Target, the putative bacterial septation protein SpoVG: MKITEVKVYPSREGGRLKAYATIVFENSFIVRDLKVIEGHKGLFVSMPSRRRKDGSFRDIVHPLNSETRKMIEDMIIQEYERAQSSGDFASLKEDNQ

Starting binder, a nanobody: QVQLVESGGGVVQTGDSLMLSCTVSGHTISTSNLGWFRQTPRKQREFVAAIGWVNNLPIYGNSVKGRFTVSRDNAKNMVYLRMNSLKPEDTAVYFCAVLDPRYRSVTRPEQYAYWGQGTQVTVSS

Here is the predicted structure of the unmutated complex.
Amino acid sequence: MKITEVKVYPSREGGRLKAYATIVFENSFIVRDLKVIEGHKGLFVSMPSRRRKDGSFRDIVHPLNSETRKMIEDMIIQEYERAQSSGDFASLKEDNQ
Amino acid sequence: QVQLVESGGGVVQTGDSLMLSCTVSGHTISTSNLGWFRQTPRKQREFVAAIGWVNNLPIYGNSVKGRFTVSRDNAKNMVYLRMNSLKPEDTAVYFCAVLDPRYRSVTRPEQYAYWGQGTQVTVSS
Repeated sequence: MKITEVKVYPSREGGRLKAYATIVFENSFIVRDLKVIEGHKGLFVSMPSRRRKDGSFRDIVHPLNSETRKMIEDMIIQEYERAQSSGDFASLKEDNQ
Repeated sequence: QVQLVESGGGVVQTGDSLMLSCTVSGHTISTSNLGWFRQTPRKQREFVAAIGWVNNLPIYGNSVKGRFTVSRDNAKNMVYLRMNSLKPEDTAVYFCAVLDPRYRSVTRPEQYAYWGQGTQVTVSS
């Protein structure tokens, strides 16, 4: 399963949330609302989730194994670092239209 | 035992090109993220370039973007740094390194598990 596109959008909020991301698998399947977060052990990726009535969150899209999680996280975080160093973040205006 | 050995350093003139190689032994790099860092005396180690294993994504430090190219050869277990348009400011010891698989940030030297001994690059005016 191949990631064929990654876009990373900077968060306008200060704090631990650094960016939002989208990924495309096989030019055929898109996942939106992944998040790049600064944790105690460095950056990680939060999967798309839904708030439940009790205020807790449940992931609605997530990898089923550690190898797939590594692939997704490495790709997104490295695109974030590339974009941060080049100033070349994607624009939400263009993608929402 | 994991070992990284840099080669290709030397003394060159401003504007020259140089290619560094890093041979990795005791560790297969096919799913590893790999980085190049440089250090001058009395300064912290500076991020130069990295190459991810997913889609071979290159990431460059601002001071070298457009001039340096990082690449990898998984079959030979090697990583490379092509340095073009060299400047006196590029004078440093260059290190290759393998990112600790528990971490994701290629620009943070504290997240790298294995380091080479370094190779000196000196750029004369």

Residues are numbered sequentially along each chain, not by an antibody scheme. The site is mainly a helical stretch of the target from K70 to S86, rich in charged and polar side chains, with target I3, E38 and K41 alongside. All three binder CDRs reach it, as does some framework. Every structure and outcome here is computed rather than measured, so real binding may differ.

Each mutant carries replacements in the binder and is compared with the running best, initially the starting design.

## Mutant 1

Problem: What's the predicted verdict on W53Q/S105R?

Solution: Very unfavourable, with much weaker predicted binding and no reliable pose. In the starting binder, W53 (CDR2) rests against target M71 and hydrogen-bonds to target D74, while S105 (CDR3) hydrogen-bonds to target E81. Glutamine lacks the broad ring, and arginine may be too long for serine's place despite its complementary charge. Either could be responsible.

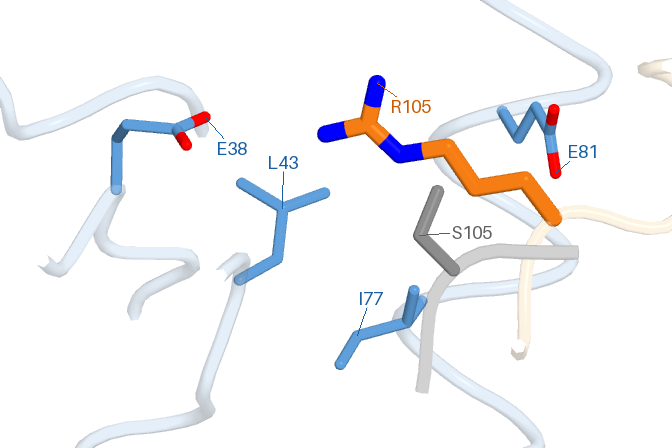
Binder S105R near target E38, L43, I77 and E81, with the old side chain gray, the new one orange and target residues blue. Here and below, any dashes link polar atoms that lie close in one sampled model; the text goes by what most predictions agree on, which may be fewer bonds.

## Mutant 2

Problem: Would you expect N33Q/R104H to loosen this binder's hold on the target?

Solution: Yes, the modelled hold loosens greatly, and the binder's placement becomes uncertain. Binder N33 (CDR1) hydrogen-bonds to target D74 and Q78, an arrangement that a longer amide could overshoot. Histidine is also unlikely to reproduce the salt bridges from binder R104 (CDR3) to target E73 and D74. This pair alone cannot separate the effects.

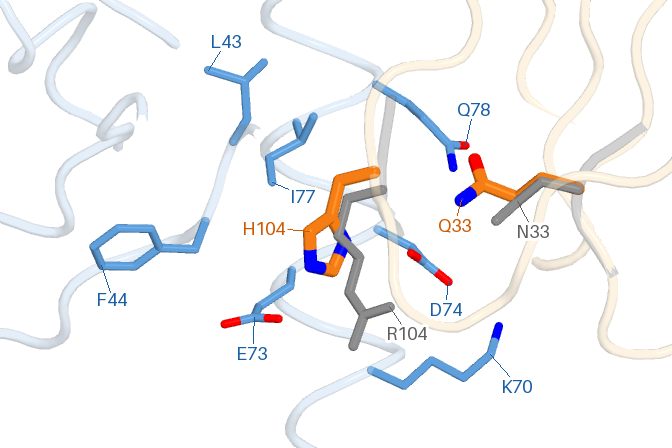
Binder N33Q/R104H, overlaid on the earlier pose, near target K70, E73, D74, I77 and Q78.

## Mutant 3

Problem: Does the I59N/R104H variant lose affinity for the target?

Solution: No, it gains a great deal of predicted affinity and becomes the running best. Binder I59 (CDR2) simply lies against target Q78 and R82, whereas N59 hydrogen-bonds to their backbone and still touches R82. Binder H104 gives up the salt bridges but nestles against target E73 and I77, hydrogen-bonds to target D74 and makes a backbone hydrogen bond to target Q78.

Elsewhere, binder L57 reaches target E79, and framework N62 and K65 form new hydrogen bonds to target S85, while binder Y103 eases away from target K41. Compact polar side chains may let the binder settle better along the helix, though neither replacement earns sole credit. Since H104 is tolerated here, N33Q becomes the likelier problem in mutant 2.

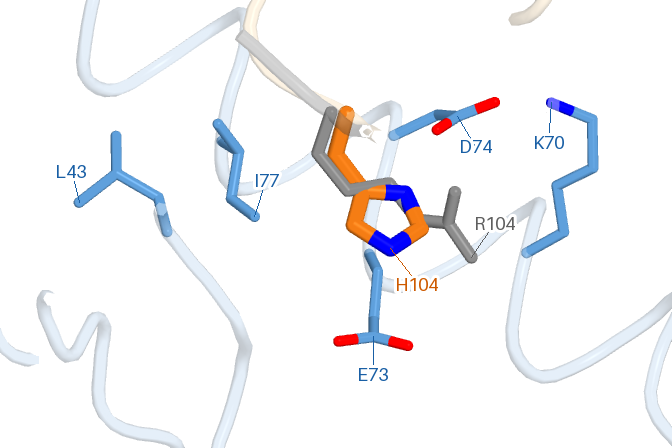
Binder R104H beside target L43, K70, E73, D74 and I77.

## Mutant 4

Problem: How does V54N/Y103R look for binding?

Solution: Poor; predicted binding deteriorates. Binder V54 (CDR2) touches target M71 and M75, but N54 keeps only M75, and a polar amide probably suits these greasy methionines less well. Binder R103 (CDR3) leans on target K41, which the tyrosine only grazes. Binder W53 gains target K70 and binder N56 gains target M75 and Q78. However, binder N55 loses its hydrogen bond to the target I3 backbone, and binder L57 leaves target Q78 and E79.

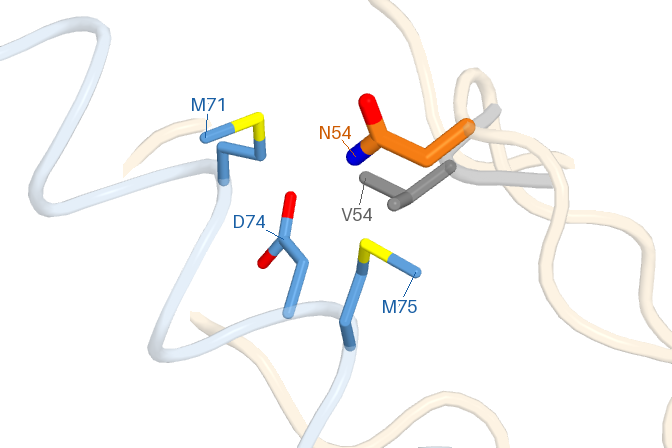
Binder V54N beside target M71, D74 and M75.

## Mutant 5

Problem: Determine whether predicted binding rises after V54N/Q111N.

Solution: No, it falls steeply, leaving no dependable pose. Binder Q111 (CDR3) only brushes target K41 and G42, so shortening it removes little direct contact. The loss of nonpolar V54 from the target methionines is again a suspect, though Q111N may contribute.

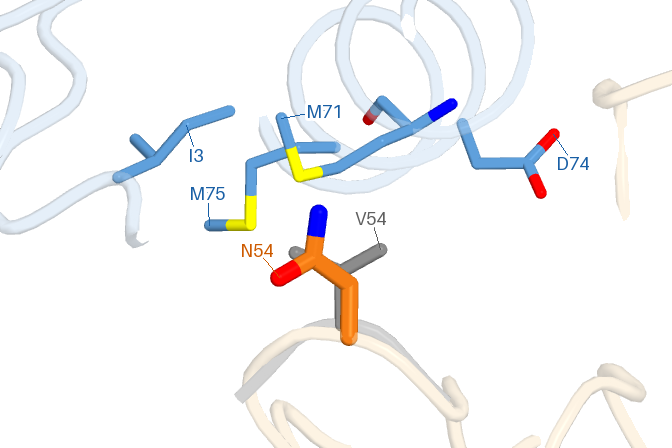
Binder V54N, overlaid on the earlier pose, near target I3, M71, D74 and M75.

## Mutant 6

Problem: What's the predicted verdict on V54N/L99A?

Solution: Strongly unfavourable, with the docking unresolved. Binder L99 (CDR3) has no consistent target contact, but trimming it to alanine could remove support for the loop. V54N now accompanies weaker predicted binding with three different partners, suggesting that the target methionines prefer a nonpolar neighbour.

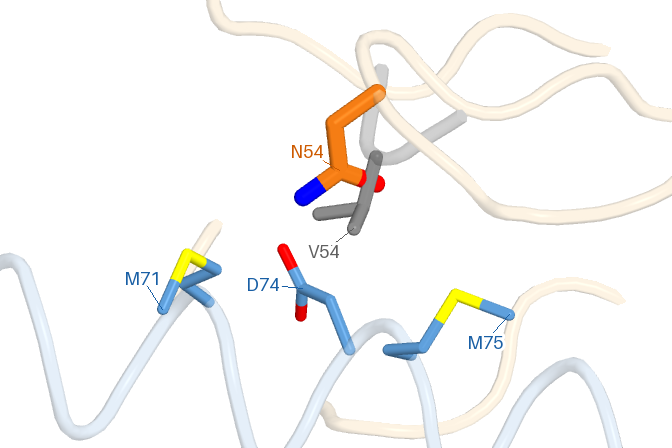
Binder V54N, overlaid on the earlier pose, beside target M71, D74 and M75.

## Mutant 7

Problem: Would you expect P101L/H104F to loosen the binder's hold?

Solution: Yes, the predicted hold is far looser, and no trustworthy pose emerges. Phenylalanine keeps a ring at binder position 104 but cannot make histidine's side-chain hydrogen bond to target D74. Binder P101 only skims target K70, yet its rigidity may help shape CDR3.

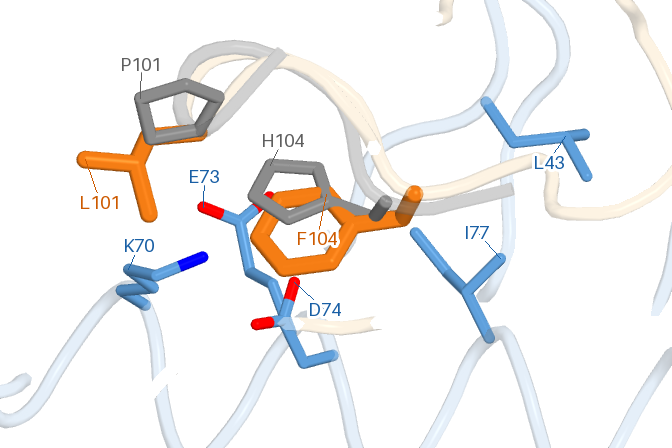
Binder P101L/H104F, overlaid on the earlier pose, near target K70, E73, D74 and I77.

## Mutant 8

Problem: Does the T31L/G52A variant lose affinity?

Solution: Yes, much predicted affinity is lost, along with a well-defined pose. In the running best, binder T31 (CDR1) makes only glancing contact with target K70, as does binder G52 (CDR2) with target Q78. Such faint contacts do not explain the drop, although added bulk could crowd the interface or distort a loop.

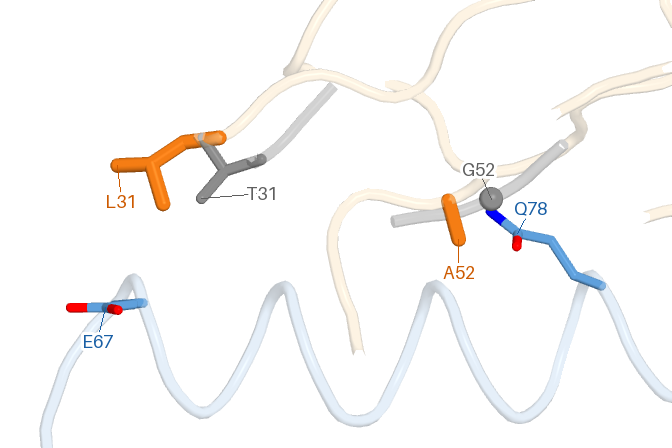
Binder T31L/G52A near target E67 and Q78.

## Mutant 9

Problem: How does T28N/Y103R look for binding?

Solution: Promising: predicted binding improves, and this becomes the running best. Binder position 28 (CDR1) has no lasting target contact with either side chain. Binder Y103 only grazes target K41 and D74, whereas R103 lies against K41, perhaps through its hydrocarbon stem, since both are positively charged. Binder Q111 gains a hydrogen bond to the target K41 backbone, and binder W53 reaches target K70.

The contacts point toward Y103R, but T28N cannot be discounted. The result also strengthens the case that V54N is the liability in mutant 4.

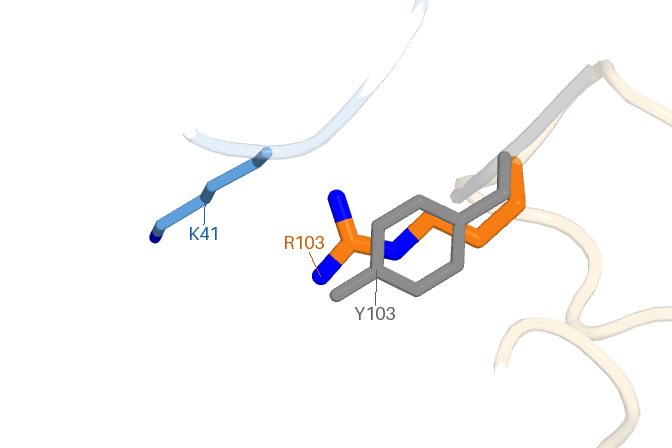
Binder Y103R beside target K41.

## Mutant 10

Problem: Determine whether predicted binding rises after P58Q/V106Y.

Solution: No, it falls sharply. Binder Y106 (CDR3) touches target Q78 as valine does, but lacks the backbone hydrogen bond to target E81. Binder position 58 (CDR2) stays marginal to target R82. Binder N59 loses its hydrogen bonds to the target backbone, and binder N62 loses its bond to target S85. The bulky ring or the missing proline may shift this end of the interface.

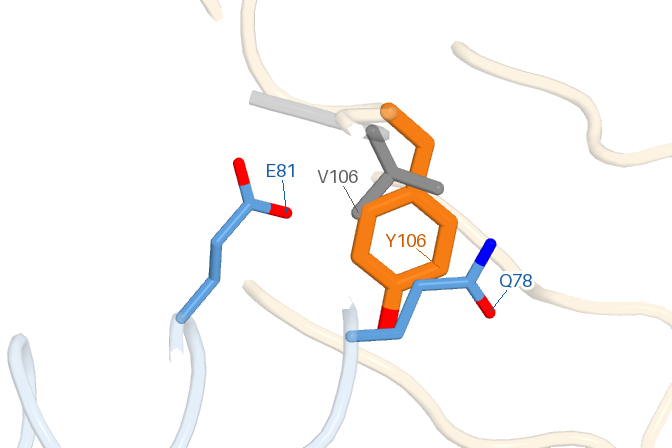
Binder V106Y beside target Q78 and E81.

## Mutant 11

Problem: What's the predicted verdict on S105R/V106L?

Solution: Unfavourable by a wide margin, with no credible docking. Binder S105 and V106 both hydrogen-bond to target E81, the latter through its backbone. Enlarging them may push CDR3 off the helix. S105R also features in mutant 1, but neither pairing isolates it.

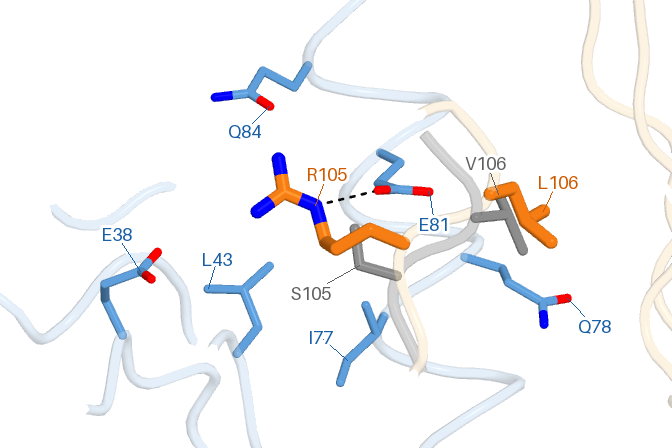
Binder S105R/V106L near target E38, I77, Q78, E81 and Q84.

## Mutant 12

Problem: Would you expect N33D/G52Q to loosen the binder's hold?

Solution: Yes, it loosens greatly in the model, and the pose is in doubt. Aspartate matches binder N33 in size but cannot ordinarily donate a hydrogen bond, and it brings negative charge toward target D74. Glutamine at binder position 52 also adds bulk near target Q78, where glycine may be needed for room or flexibility.

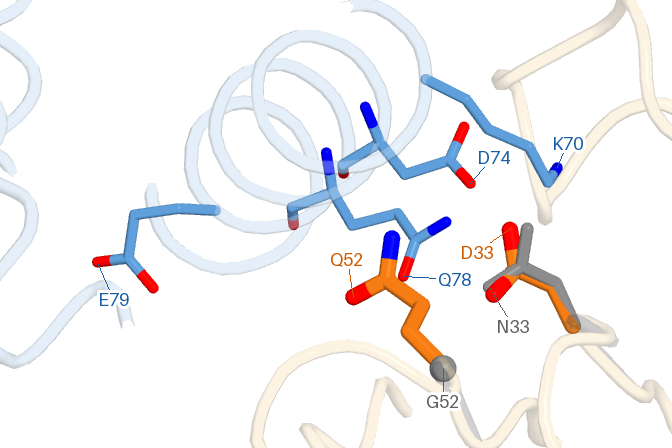
Binder N33D/G52Q, overlaid on the earlier pose, near target K70, D74, Q78 and E79.

## Mutant 13

Problem: Does the V54F/S105V variant lose affinity?

Solution: Yes, predicted affinity drops heavily, and the binder cannot be placed reliably. Phenylalanine keeps binder position 54 nonpolar but may be too large beside target M71 and M75. Valine at binder position 105 lacks a hydroxyl to bond with target E81. Either could account for the loss.

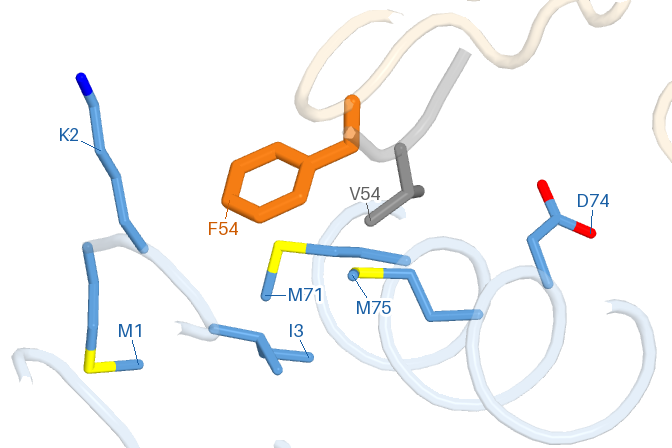
Binder V54F near target K2, I3, M71, D74 and M75.

## Mutant 14

Problem: How does N33E/L57Y look for binding?

Solution: Very poor; predicted binding deteriorates badly, with no settled pose. Glutamate adds both length and negative charge at binder position 33, facing target D74. Tyrosine may also crowd the spot where binder L57 (CDR2) rests on target Q78 and E79. Taken together, the Q, D and E variants suggest that position 33 needs a short, neutral amide, though each has a second replacement.

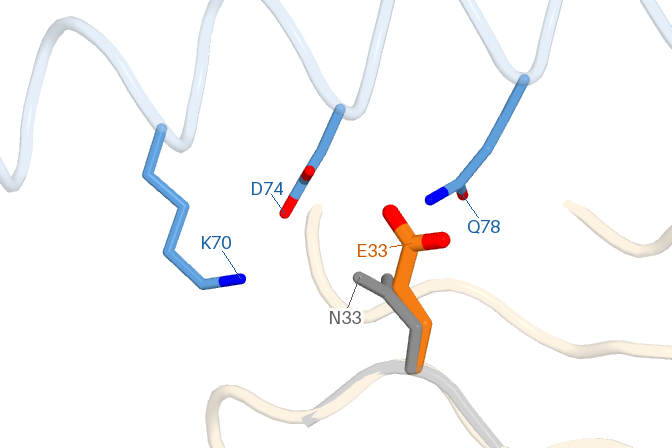
Binder N33E, overlaid on the earlier pose, beside target K70, D74 and Q78.

## Mutant 15

Problem: Determine whether predicted binding rises after N55W/V106Y.

Solution: No, it falls. Binder W55 (CDR2) keeps the hydrogen bond to the target I3 backbone and spreads across target I3, T4, E5, V6 and M75. Binder Y106 retains valine's contacts with target Q78 and E81. Yet binder N59 loses its grip on target Q78 and R82. Its hydrogen bonds also vanish in mutant 10, implicating the shared V106Y. The new contact area apparently fails to compensate.

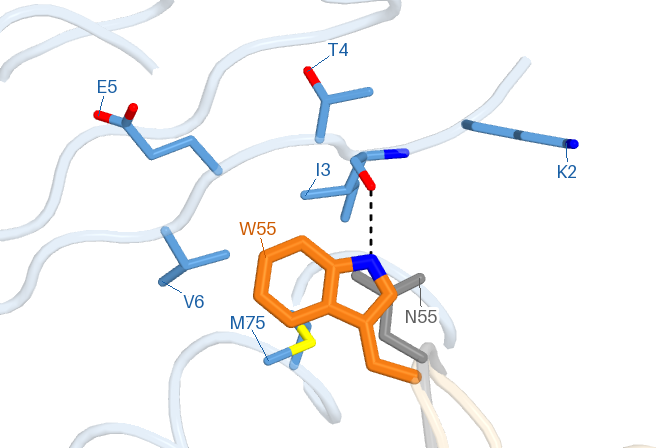
Binder N55W near target I3, T4, E5, V6 and M75.

## Mutant 16

Problem: What's the predicted verdict on L57H/H104N?

Solution: Highly unfavourable, with an indeterminate pose. Asparagine at binder position 104 could still hydrogen-bond, but offers less surface to target E73 and I77. Alongside H104F, this hints that both size and polarity matter there. Histidine at binder position 57 may also fit target Q78 and E79 less well than leucine.

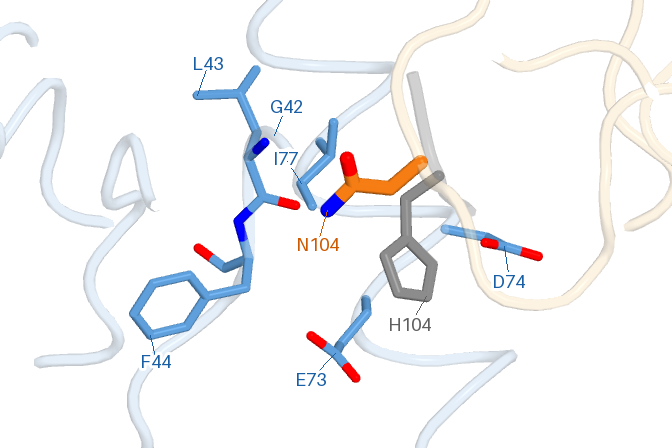
Binder H104N, overlaid on the earlier pose, near target L43, E73, D74 and I77.

## Mutant 17

Problem: Would you expect L57I/R108L to loosen the binder's hold?

Solution: Yes, the computed hold is much looser, and the pose cannot be trusted. Binder R108 (CDR3) forms a salt bridge with target E38 and touches target L43, and leucine cannot supply that charge. L57I looks milder, but its shifted branch could alter the fit against target Q78 and E79.

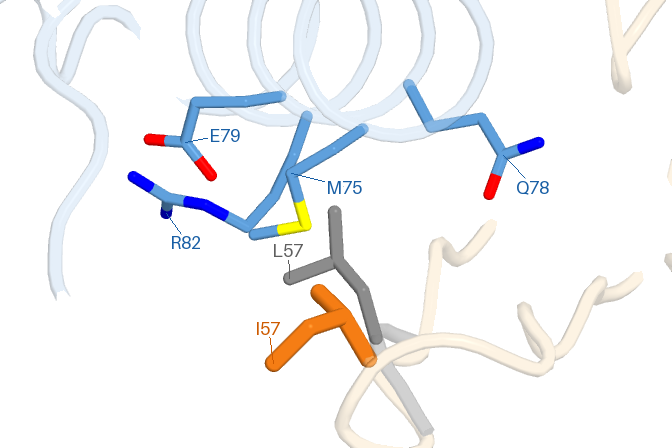
Binder L57I, overlaid on the earlier pose, near target M75, Q78, E79 and R82.

## What the target wants

The overall best is mutant 9, which carries T28N/I59N/Y103R/R104H. It has a confidently modelled interface and far better predicted binding than the start.

Its sequence: QVQLVESGGGVVQTGDSLMLSCTVSGHNISTSNLGWFRQTPRKQREFVAAIGWVNNLPNYGNSVKGRFTVSRDNAKNMVYLRMNSLKPEDTAVYFCAVLDPRRHSVTRPEQYAYWGQGTQVTVSS

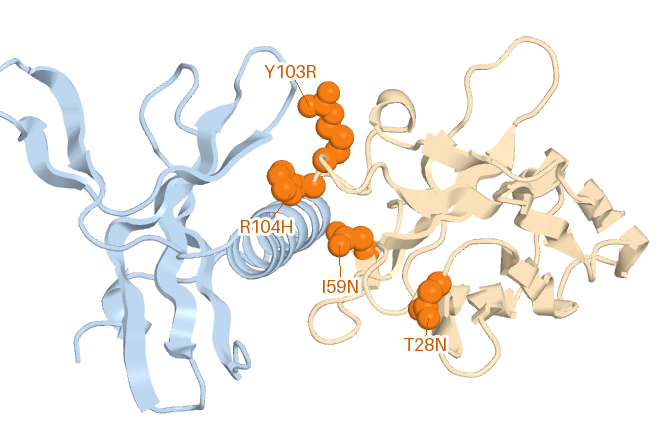
The final complex, with the target pale blue, the binder pale orange and side chains that differ from the start as orange spheres.

The predictions favor compact hydrogen-bonding side chains along the target helix. Binder N33 and H104 converge on target D74 and Q78, and binder N59 reaches the target backbone at Q78 and R82, with framework N62 meeting target S85. Binder S105, V106 and T107 surround target E81, where small side chains appear to fit best.

They also favor nonpolar surface of the right size, with binder W53 and V54 at the target's M71/M75 patch and binder L57 against target Q78 and E79. At the edge, the preferred design has binder R103 beside target K41 and binder R108 paired with target E38.

The predictions argue against acidic or longer side chains at binder position 33, added bulk at 52, 105 or 106, a polar or large residue at 54, and loss of the charge at 108. These preferences are inferred from paired replacements, so each remains tentative. Above all, the predictions favor preserving the hydrogen bonds along the helix over adding contact area at its margins.